# Mutations in an antibody Fv modelled against a Panicoideae protein

The target is a No apical meristem-associated C-terminal domain-containing protein from Panicoideae, possibly represented here by a single domain. Its binding site is largely helical and mixes charged, polar and hydrophobic side chains.

Target sequence: MGNLMAMKAEEVQLKKERWEKDLMIEQRKLDIEERRLQWEQEQKIMFCDTSNMDVNQKAYMLAKRAQFAKAASASVGDTASVGDATSSP

Starting Fv sequence: VH: QVQLQQPGAELVQPGTSVRLSCKASGYTFKYYNMHWVKQRPGQGLEWIGEIDPRWGLANYNEKFKTKATLTVDKSSSTAYMQLSSLTSEDSAVYYCTRGPSVKSPFKYWGQGTLVTVSA VL: DIQMTQSPASLSASVGETVTITCRASGNINRNLAWYQQKQGKSPQLLVYNAYSLEDGVPSRFSGSESGTQYSLKINSLQPEDFGSYYCQHPDWFRPTFGSGTKLELK

Predicted complex (target, then binder):
């Protein structure tokens, strides 16, 4: 009787640990996907053709490029190694 | 699920200002620009502008540059559009829509806020 | 800036008919074109993106096509729920441009 209850409690604990691990994996997948989206938006902004933009559109684009450049400088110590393979030519 | 929640209606007087809200949920607010679109009764869709929630940077259609002001509150995941110096020409439905992804330009829309400017 | 010229402005049809709505771009947009449906009193709903790709949940009776700078939305075998307004859009992410719209009405 006591051994059966102990085995049931251990099984419940193992299921809880698996479920928590699965949640962590899913959250990491979502984080990676969001960083990929941000990188794609940055590439579009940095390499879009500005020759047909009016003055206000160019100013908007330059402001966004400056913000991406500022963010890249701030992250050089922590995340710069990740960014090198995805940098523009 | 991605949702954009807007108030259904605003009744306002000429010459005043109104601030319309768009509360976002179901996604990470800062990664997508919020766009605003005007539709007068029986008319087509007009793009007003967009705001990047990361930095509060807005890009406006020239027609609306002095009429509309776009802002965000990142802590509440809410985008705002203020319309100033209201006239009857501003009576319309105003939609918020999440900025285009690589595959789906404007997939997610609010239900729209009907602004009625009456004397 | 790219302008979108949409035609016809209105179109009457019966359930079961096939209709085509067109949108001409003022320049090369390289298939960067979307189609939206808007039912009366509702917000627009994305139907087609990248000229050819159906959004999830859109019936296969909808299809997009291209000829030069002209883009078309074809609706095969109209259903009662298909009546409403349709808009094309060039979703240029810094200056999106909508077509003027086509009102599809029951004959």
């Amino acid at each position: 009787m006591g051994n059966l209850m102990a085995m049931k409690a251990e099984e419940v604990q193992l299921k809880k640990e698996r479920w928590e691990k699965d949640l962590m994996i899913e959250q990491r997948k979502l984080d990676i996907e969001e960083r990929r989206l941000q990188w794609e938006q940055e590439q579009k902004i940095m390499f879009c053709d500005t020759s047909n933009m009016d003055v206000n559109q160019k100013a908007y684009m330059l402001a966004k490029r400056a913000q991406f450049a500022k963010a890249a400088s701030a992250s050089v110590g922590d995340t710069a190694s990740v960014g090198d393979a995805t940098s523009s030519p | 699920q991605v949702q954009l929640q807007q108030p259904g209606a605003e009744l306002v007087q000429p010459g005043t200002s109104v601030r319309l809200s768009c509360k976002a949920s179901g996604y990470t607010f800062k990664y997508y620009n919020m766009h605003w679109v005007k539709q007068r009764p029986g008319q087509g869709l007009e793009w007003i502008g967009e705001i990047d929630p990361r930095w509060g940077l807005a890009n406006y259609n020239e027609k609306f540059k002095t009429k509309a002001t776009l802002t965000v509150d990142k802590s509440s995941s809410t985008a705002y559009m203020q319309l100033s110096s209201l006239t009857s020409e501003d009576s319309a439905v105003y939609y918020c829509t999440r900025g285009p992804s690589v595959k789906s330009p404007f997939k997610y829309w609010g239900q729209g806020t009907l602004v009625t400017v009456s004397a | 800036d790219i302008q979108m010229t949409q035609s016809p402005a209105s179109l009457s049809a019966s359930v079961g008919e096939t209709v085509t709505i067109t949108c001409r771009a003022s320049g090369n947009i390289n298939r960067n074109l979307a189609w939206y449906q808007q039912k009366q009193g509702k917000s627009p709903q994305l139907l087609v993106y990248n000229a050819y790709s159906l959004e999830d949940g859109v019936p296969s009776r909808f299809s997009g096509s291209e000829s030069g700078t002209q883009y078309s939305l074809k609706i095969n075998s109209l259903q009662p729920e298909d009546f409403g307004s349709y808009y094309c859009q060039h979703p240029d992410w810094f200056r999106p441009t909508f077509g003027s719209g086509t009102k599809l009405e029951l004959k």

Numbering is sequential along each chain and follows no antibody scheme. All structures and effects on binding are computational predictions, not measurements.

In the starting model, heavy-chain CDR-H1 lies against target Glu34, Leu37, Gln38 and Gln41, while CDR-H2 meets target Tyr60, Lys64 and Gln67. Light-chain CDR-L3 covers target Lys44, Ile45, Cys48, Met53 and Met61. Each candidate is built from, and compared with, the best design so far, termed the parent sequence.

## 1. Heavy-chain Val102 and light-chain Pro96

Heavy-chain p.Val102Phe/light-chain p.Pro96Ala is predicted to make the Fv bind the target better. In CDR-H3, Val102 only grazes target Glu40 and Lys44, whereas Phe102 rests against target Gln41, Lys44 and Ile45. Light-chain position 96 makes no stable contact in either form. The pose shifts, and heavy-chain Glu50 and Leu57 gain interactions with target Tyr60. The larger ring plausibly covers exposed nonpolar surface, although neither mutation is tested alone. Both are carried forward.

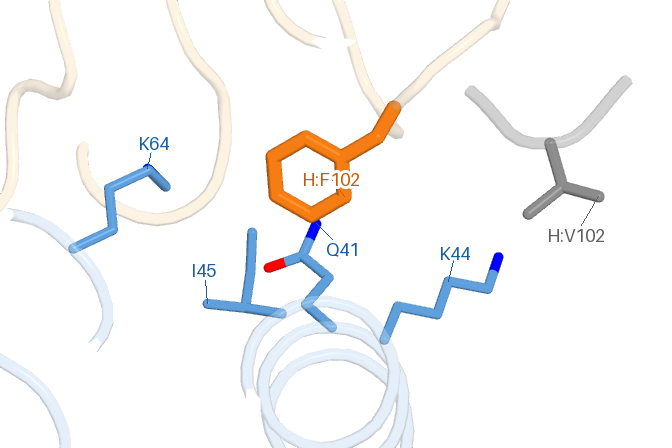
Heavy-chain p.Val102Phe near target Gln41, Lys44 and Ile45 in superposed models, with the old side chain gray, the new one orange and target residues blue. Dashes in these pictures mark polar contacts in a single prediction; the discussion ignores those that don't recur across predictions.

## 2. Heavy-chain Ser104

After heavy-chain p.Ser104Glu, predicted affinity is about the same. Neither serine nor glutamate at this CDR-H3 position holds a contact with the target, so the added charge appears to have no partner in this pose. The parent sequence is retained.

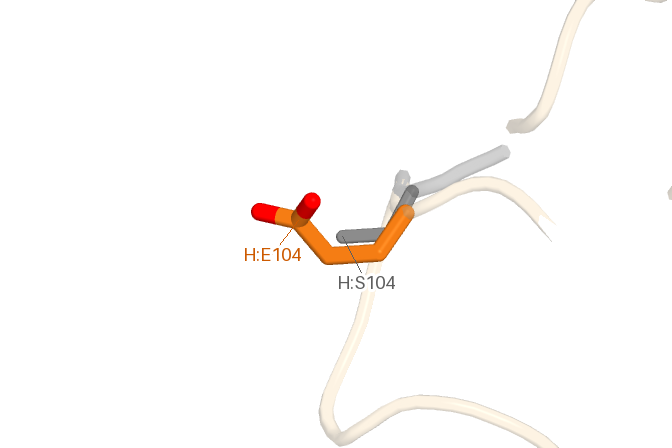
Heavy-chain p.Ser104Glu, with no target residue close enough to be drawn.

## 3. Heavy-chain Asn33, Trp55 and Phe102

Heavy-chain p.Asn33Asp/p.Trp55Tyr/p.Phe102Leu severely impairs predicted binding. In the parent sequence, Asn33 hydrogen-bonds to target Tyr60, Trp55 lies on target Gln67, Phe68 and Pro89, and Phe102 covers target Gln41, Lys44 and Ile45. The candidate cannot be placed reliably, so its contacts are unknown. Shrinking two hydrophobic side chains while adding a charge may all contribute, and the set is discarded.

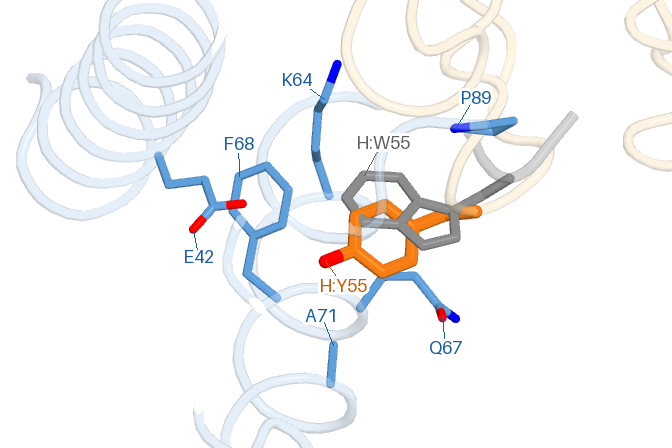
Heavy-chain p.Trp55Tyr near target Lys64, Gln67, Phe68 and Pro89.

## 4. Heavy-chain Tyr31 and light-chain Phe94

The computed affinity of the heavy-chain p.Tyr31His/light-chain p.Phe94Ser candidate decreases sharply. His31 preserves the tyrosine's packing against target Glu34 and Gln38 and adds hydrogen bonds to both. In CDR-L3, however, Phe94 sits among target Ile45, Gln57, Tyr60, Met61 and Lys64, while Ser94 only brushes Gln57. Heavy-chain Phe102 also loses target Ile45. Vacating this largely hydrophobic patch is the likelier cause, though it is not isolated. Neither mutation is kept.

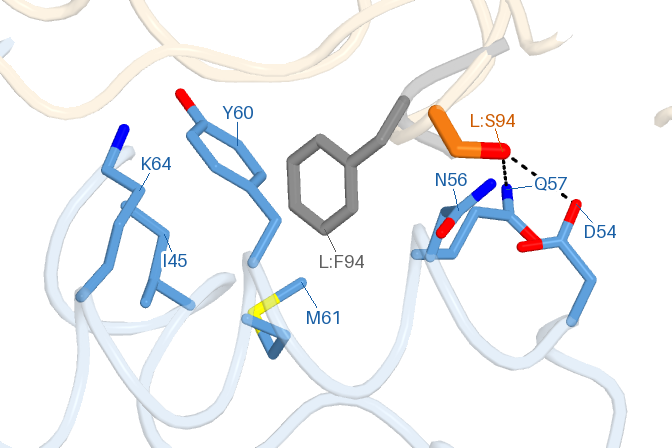
Light-chain p.Phe94Ser near target Ile45, Gln57, Tyr60, Met61 and Lys64.

## 5. Heavy-chain Arg54

The Fv with heavy-chain p.Arg54Glu is expected to bind far less avidly than the parent sequence. Arg54, in CDR-H2, leans on target Pro89, and the glutamate candidate yields no dependable model of the complex. That modest contact does not explain so large an effect. The charge reversal is not adopted here.

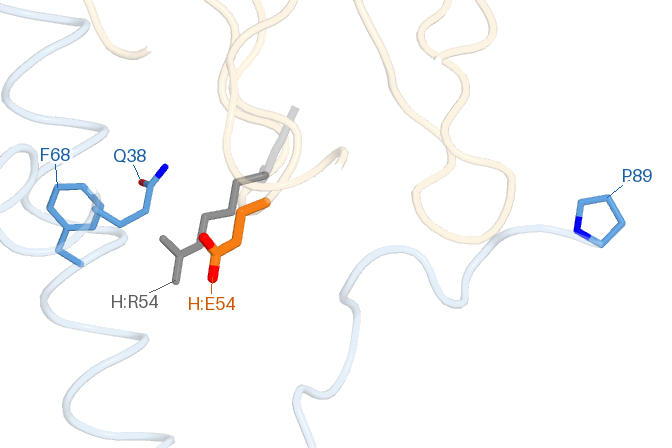
Heavy-chain p.Arg54Glu with target Gln38, Phe68 and Pro89.

## 6. Heavy-chain Tyr31

Introducing heavy-chain p.Tyr31Lys greatly lowers predicted binding. The CDR-H1 tyrosine lies against target Glu34 and Gln38, and with lysine the placement of the Fv becomes uncertain. Although lysine could in principle pair with target Glu34, a flexible charged chain seems a poor substitute for the flat ring. Tyr31 stays.

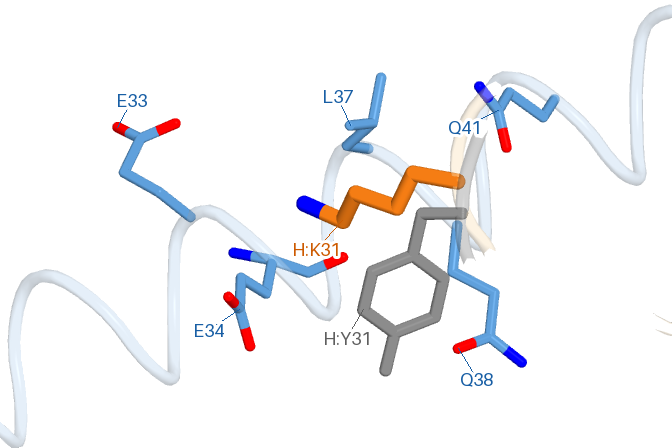
Heavy-chain p.Tyr31Lys near target Glu34, Leu37, Gln38 and Gln41 in superposed models.

## 7. Heavy-chain Tyr31, Ile51 and Leu57

Heavy-chain p.Tyr31Lys/p.Ile51Val/p.Leu57Ile is predicted to make the Fv bind much worse. In the parent sequence, Ile51 is marginal to target Tyr60, while Leu57 contacts target Tyr60, Ala63 and Lys64 and hydrogen-bonds to Tyr60 through the backbone. No credible pose emerges for the candidate. Because p.Tyr31Lys alone has a similar effect, little can be inferred about the two conservative CDR-H2 mutations. The parent sequence stands.

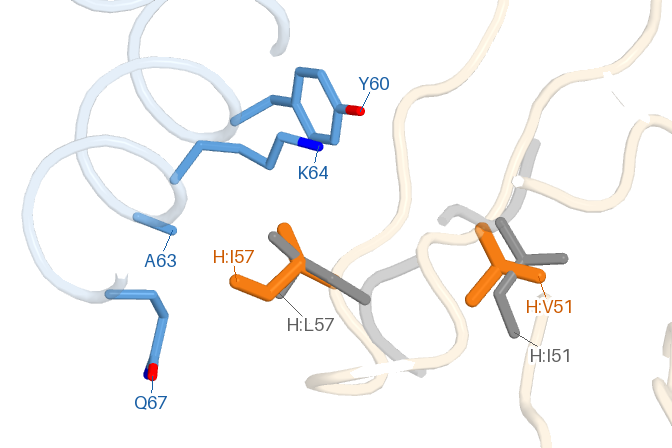
Heavy-chain p.Ile51Val/p.Leu57Ile near target Tyr60, Ala63, Lys64 and Gln67.

## 8. Heavy-chain Arg54, Leu57 and Pro100

After heavy-chain p.Arg54Glu/p.Leu57Ile/p.Pro100Asn, modelled affinity is higher. The pose shifts, and Glu54 forms a salt bridge with target Lys64 and a hydrogen bond with target Gln67. Ile57 keeps only the packing on target Tyr60. In CDR-H3, Asn100 reaches target Leu37, where proline merely skims Gln41. Heavy-chain Asp52 replaces Asn33 as a hydrogen-bond partner of target Tyr60.

Since p.Arg54Glu alone is strongly unfavorable, its effect evidently depends on the accompanying mutations, perhaps through the altered pose. All three enter the parent sequence.

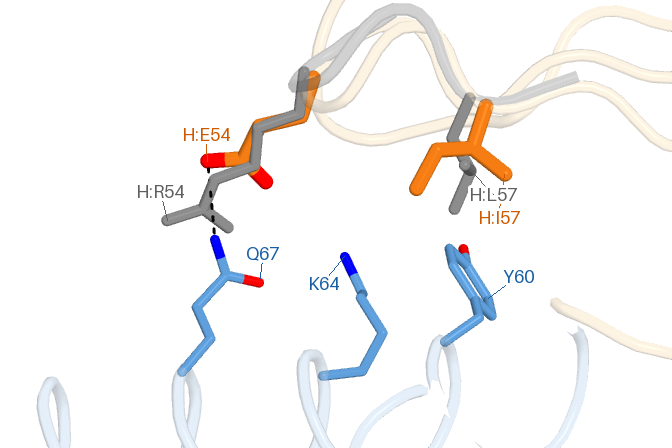
Heavy-chain p.Arg54Glu/p.Leu57Ile near target Tyr60, Lys64 and Gln67 in superposed models.

## 9. Heavy-chain Tyr31 and Phe102, light-chain Phe94

Heavy-chain p.Tyr31Arg/p.Phe102Tyr/light-chain p.Phe94Ile markedly impairs computed binding. Three aromatic contacts change together: Tyr31 with target Glu34 and Gln38, Phe102 with target Gln41 and Ile45, and Phe94 with target Met53, Gln57, Tyr60 and Met61. The resulting complex is too uncertain to interpret. Arginine may share the drawback of lysine at position 31, but the other mutations could matter equally. None is retained.

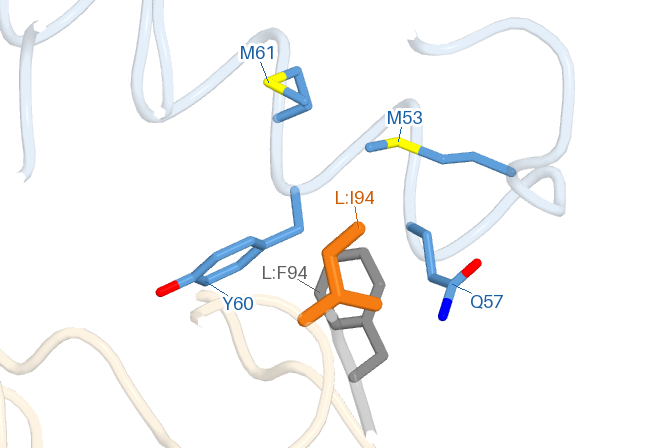
Light-chain p.Phe94Ile near target Met53, Gln57, Tyr60 and Met61.

## 10. Heavy-chain Trp55

The predicted affinity of the heavy-chain p.Trp55Val candidate increases. Trp55 spans target Ala63, Lys64 and Gln67, whereas valine settles against target Tyr60 and Lys64. Heavy-chain Asp52 gains packing on target Lys64, and Asn100 gains a backbone hydrogen bond to target Gln41. Heavy-chain Glu54 loses its salt bridge and hydrogen bond, so these appear dispensable. A compact nonpolar side chain may let CDR-H2 seat more closely. Val55 is carried forward.

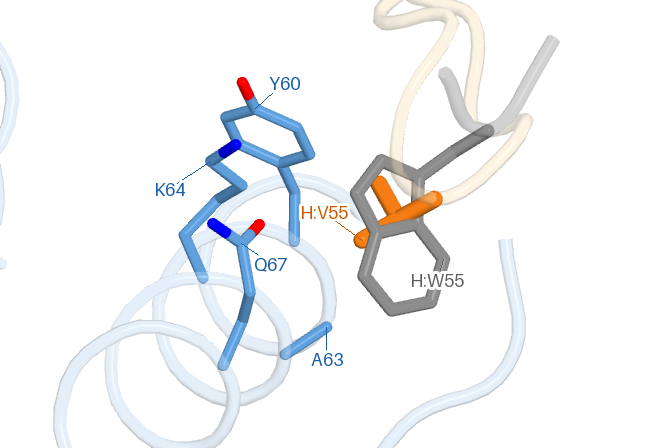
Heavy-chain p.Trp55Val near target Tyr60, Ala63, Lys64 and Gln67.

## 11. Heavy-chain Tyr27, Ser101 and Ser104

The Fv with heavy-chain p.Tyr27Thr/p.Ser101Ile/p.Ser104Glu is expected to bind much less avidly than the parent sequence. Position 27 remains peripheral to target Glu34. Ile101 spreads over target Leu37, Glu40, Gln41 and Lys44 but forfeits the serine's hydrogen bond to Lys44. Glu104 bridges to target Lys44 while approaching the like-charged Glu40. Heavy-chain Asn100 loses its bond to target Gln41, and Phe102 its packing on Lys44. The new contacts may therefore disturb a well-seated CDR-H3. The candidate is dropped.

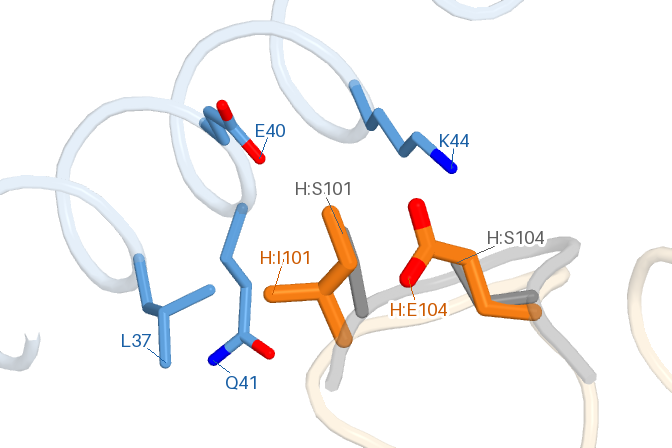
Heavy-chain p.Ser101Ile/p.Ser104Glu near target Leu37, Glu40, Gln41 and Lys44.

## 12. Heavy-chain Tyr31, Asn33 and Ile57

Introducing heavy-chain p.Tyr31Thr/p.Asn33Met/p.Ile57Val lowers modelled binding. Thr31 still meets target Gln38 and Gln41 but no longer covers Glu34, and heavy-chain Thr28 loses its backbone hydrogen bond to that glutamate. Met33, like asparagine, scarcely reaches target Tyr60, while Val57 maintains packing there. A looser hold on target Glu34 is one plausible cause, although contacts made by heavy-chain Val55 and Asn100 also lapse. The parent sequence is unchanged.

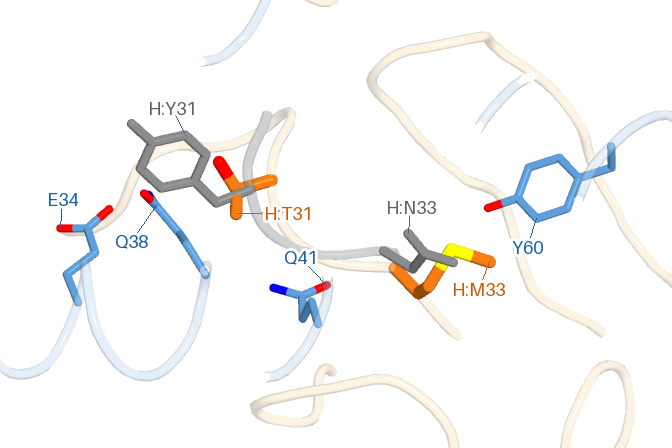
Heavy-chain p.Tyr31Thr/p.Asn33Met with target Glu34, Gln38, Gln41 and Tyr60.

## 13. Heavy-chain Asn33, Asp52 and Asn59

Heavy-chain p.Asn33Lys/p.Asp52Arg/p.Asn59Gln is predicted to make the Fv bind far worse. Both asparagines contribute little direct contact, but Asp52 hydrogen-bonds to target Tyr60 and forms a salt bridge with target Lys64. The candidate has no well-defined binding mode. Removing that acid and introducing two positive charges near the target lysine probably turns attraction into repulsion, though the mutations are not separated. All are rejected.

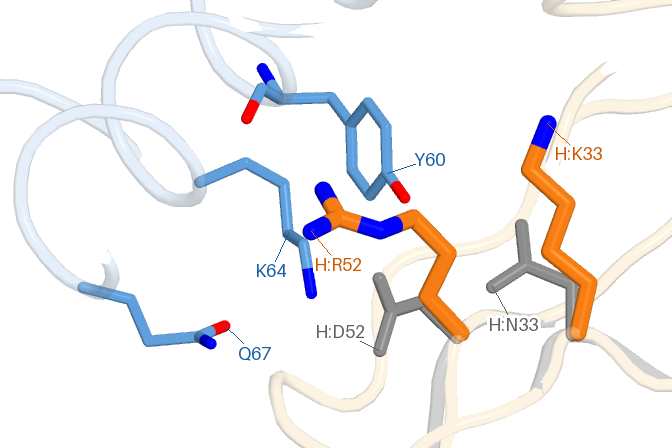
Heavy-chain p.Asn33Lys/p.Asp52Arg near target Tyr60, Lys64 and Gln67 in superposed models.

## 14. Heavy-chain Ser104 and light-chain Trp93

After heavy-chain p.Ser104Tyr/light-chain p.Trp93Asn, computed affinity is lower. Tyr104 gains packing on target Leu37. Trp93, however, covers target Lys44, Ile45, Cys48 and Met61, and asparagine retains only a glancing contact with Cys48. The pose shifts, breaking heavy-chain hydrogen bonds to target Gln41 and Lys44. The new tyrosine contact apparently cannot offset the loss of the indole, and may itself contribute to the shift. Neither mutation is adopted.

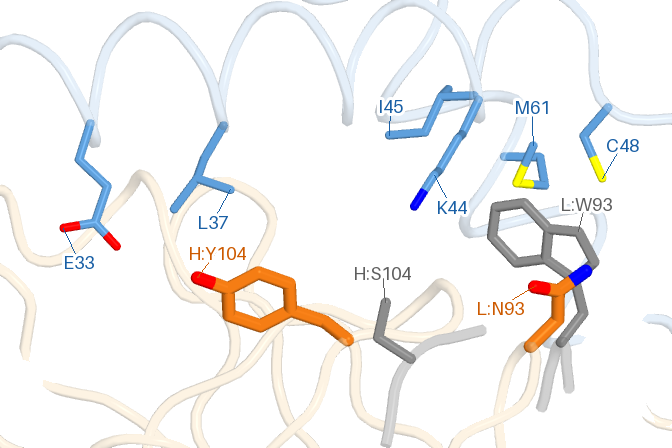
Heavy-chain p.Ser104Tyr/light-chain p.Trp93Asn with target Leu37, Lys44, Ile45, Cys48 and Met61.

## 15. Heavy-chain Val55

Heavy-chain p.Val55Thr impairs predicted binding. Threonine resembles valine in shape but replaces a methyl group with a hydroxyl, and packing against target Tyr60 and Lys64 fades to slight contact. Heavy-chain Asp52 and Phe102 also lose packing, on target Lys64 and Lys44 respectively. Together with candidate 10, this suggests that position 55 needs nonpolar character as well as small size. Valine remains.

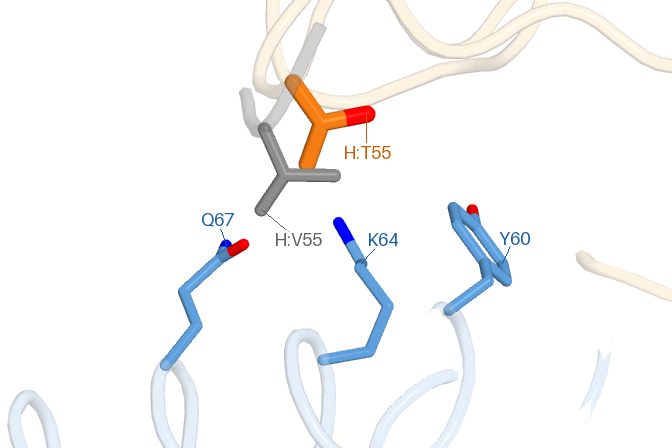
Heavy-chain p.Val55Thr near target Tyr60, Lys64 and Gln67.

## 16. Heavy-chain Tyr32 and Glu54

The modelled affinity of the heavy-chain p.Tyr32His/p.Glu54Leu candidate decreases. His32 reproduces the tyrosine's contacts with target Glu34 and Leu37 and adds a hydrogen bond to target Gln41. Leu54, like glutamate, rests on target Gln67. Although heavy-chain Tyr31 slips off target Glu34, the contacts offer no clear explanation. The parent sequence is kept.

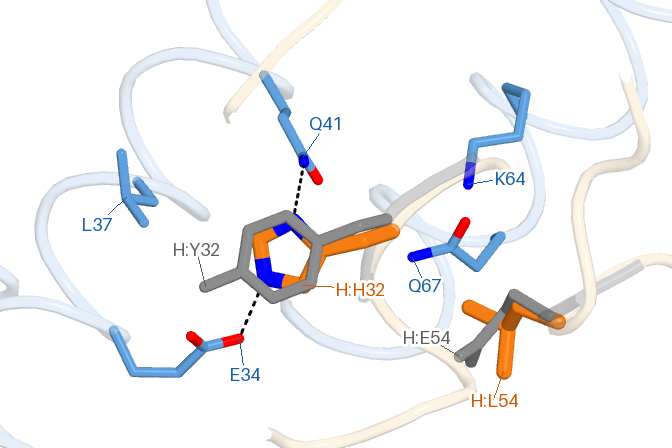
Heavy-chain p.Tyr32His/p.Glu54Leu with target Glu34, Leu37, Gln41, Lys64 and Gln67.

## 17. Heavy-chain Asn33, Ile57 and Asn100

The Fv with heavy-chain p.Asn33Asp/p.Ile57Leu/p.Asn100Pro is expected to bind far less avidly than the parent sequence. Ile57 normally meets target Tyr60, and Asn100 engages target Leu37 and Gln41. The candidate gives no trustworthy pose. Its two reversions return Glu54 to the company of Leu57 and Pro100, as in candidate 5, which supports an interdependence among these positions. Asp33, also present in candidate 3, could instead be responsible. The set is not carried forward.

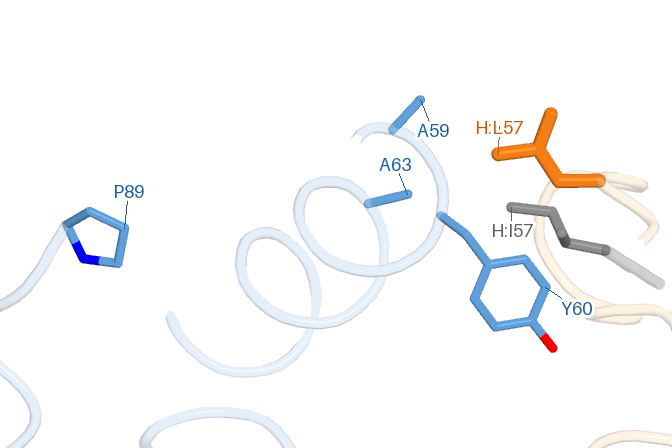
Heavy-chain p.Ile57Leu near target Ala59, Tyr60 and Ala63.

## 18. Heavy-chain Tyr32 and Gly56

Introducing heavy-chain p.Tyr32Ala/p.Gly56Ser lowers predicted binding. Alanine loses the tyrosine's hydrogen bond to target Glu34 and its packing on Glu34 and Leu37. Position 56 stays clear of the target, and heavy-chain Glu54 regains its salt bridge with target Lys64. The missing ring is the likelier cause, although replacing glycine could also strain CDR-H2. Both mutations are discarded.

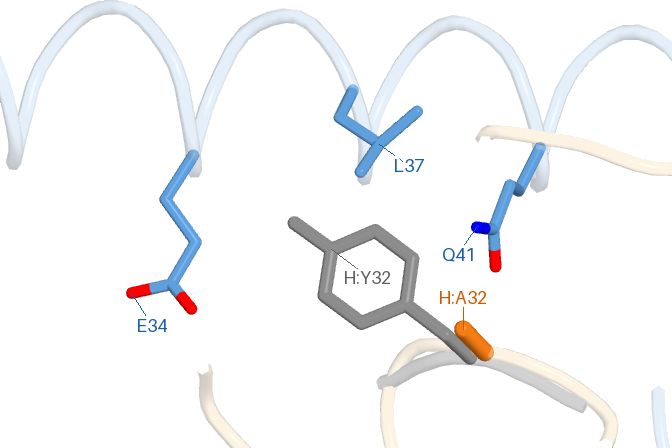
Heavy-chain p.Tyr32Ala near target Glu34, Leu37 and Gln41.

## Final design and preferences of the target

The best design is candidate 10, carrying heavy-chain p.Arg54Glu/p.Trp55Val/p.Leu57Ile/p.Pro100Asn/p.Val102Phe and light-chain p.Pro96Ala. It is predicted to bind far better than the starting Fv, with moderate confidence in the modelled interface.

Final Fv sequence: VH: QVQLQQPGAELVQPGTSVRLSCKASGYTFKYYNMHWVKQRPGQGLEWIGEIDPEVGIANYNEKFKTKATLTVDKSSSTAYMQLSSLTSEDSAVYYCTRGNSFKSPFKYWGQGTLVTVSA VL: DIQMTQSPASLSASVGETVTITCRASGNINRNLAWYQQKQGKSPQLLVYNAYSLEDGVPSRFSGSESGTQYSLKINSLQPEDFGSYYCQHPDWFRATFGSGTKLELK

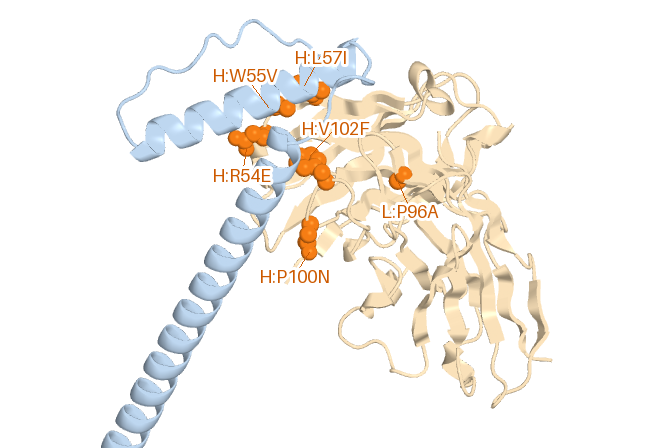
The final complex, with the target pale blue, the Fv pale orange and side chains that differ from the start shown as orange spheres.

The predictions favor aromatic coverage of the middle of the site, with heavy-chain Phe102 and light-chain Trp93 and Phe94 together covering target Lys44, Ile45, Cys48, Met53, Tyr60 and Met61. Around target Glu34, Leu37 and Gln38, they favor tyrosines at heavy-chain positions 31 and 32. Small polar residues, heavy-chain Asn100 and Ser101, supply hydrogen bonds to target Gln41 and Lys44. Target Tyr60 and Lys64 are best met by the acidic heavy-chain Asp52 and the branched nonpolar Val55 and Ile57, with Glu54 favored only alongside Ile57 and Asn100.

The clearest substitutions to avoid, each tested alone, are lysine at heavy-chain position 31 and tryptophan or threonine in place of Val55. Combined mutations also argue against shrinking the CDR-L3 aromatics, placing positive charge near target Lys64, and enlarging heavy-chain Ser101. Added hydrogen bonds or salt bridges do not reliably improve predicted binding when existing packing is lost.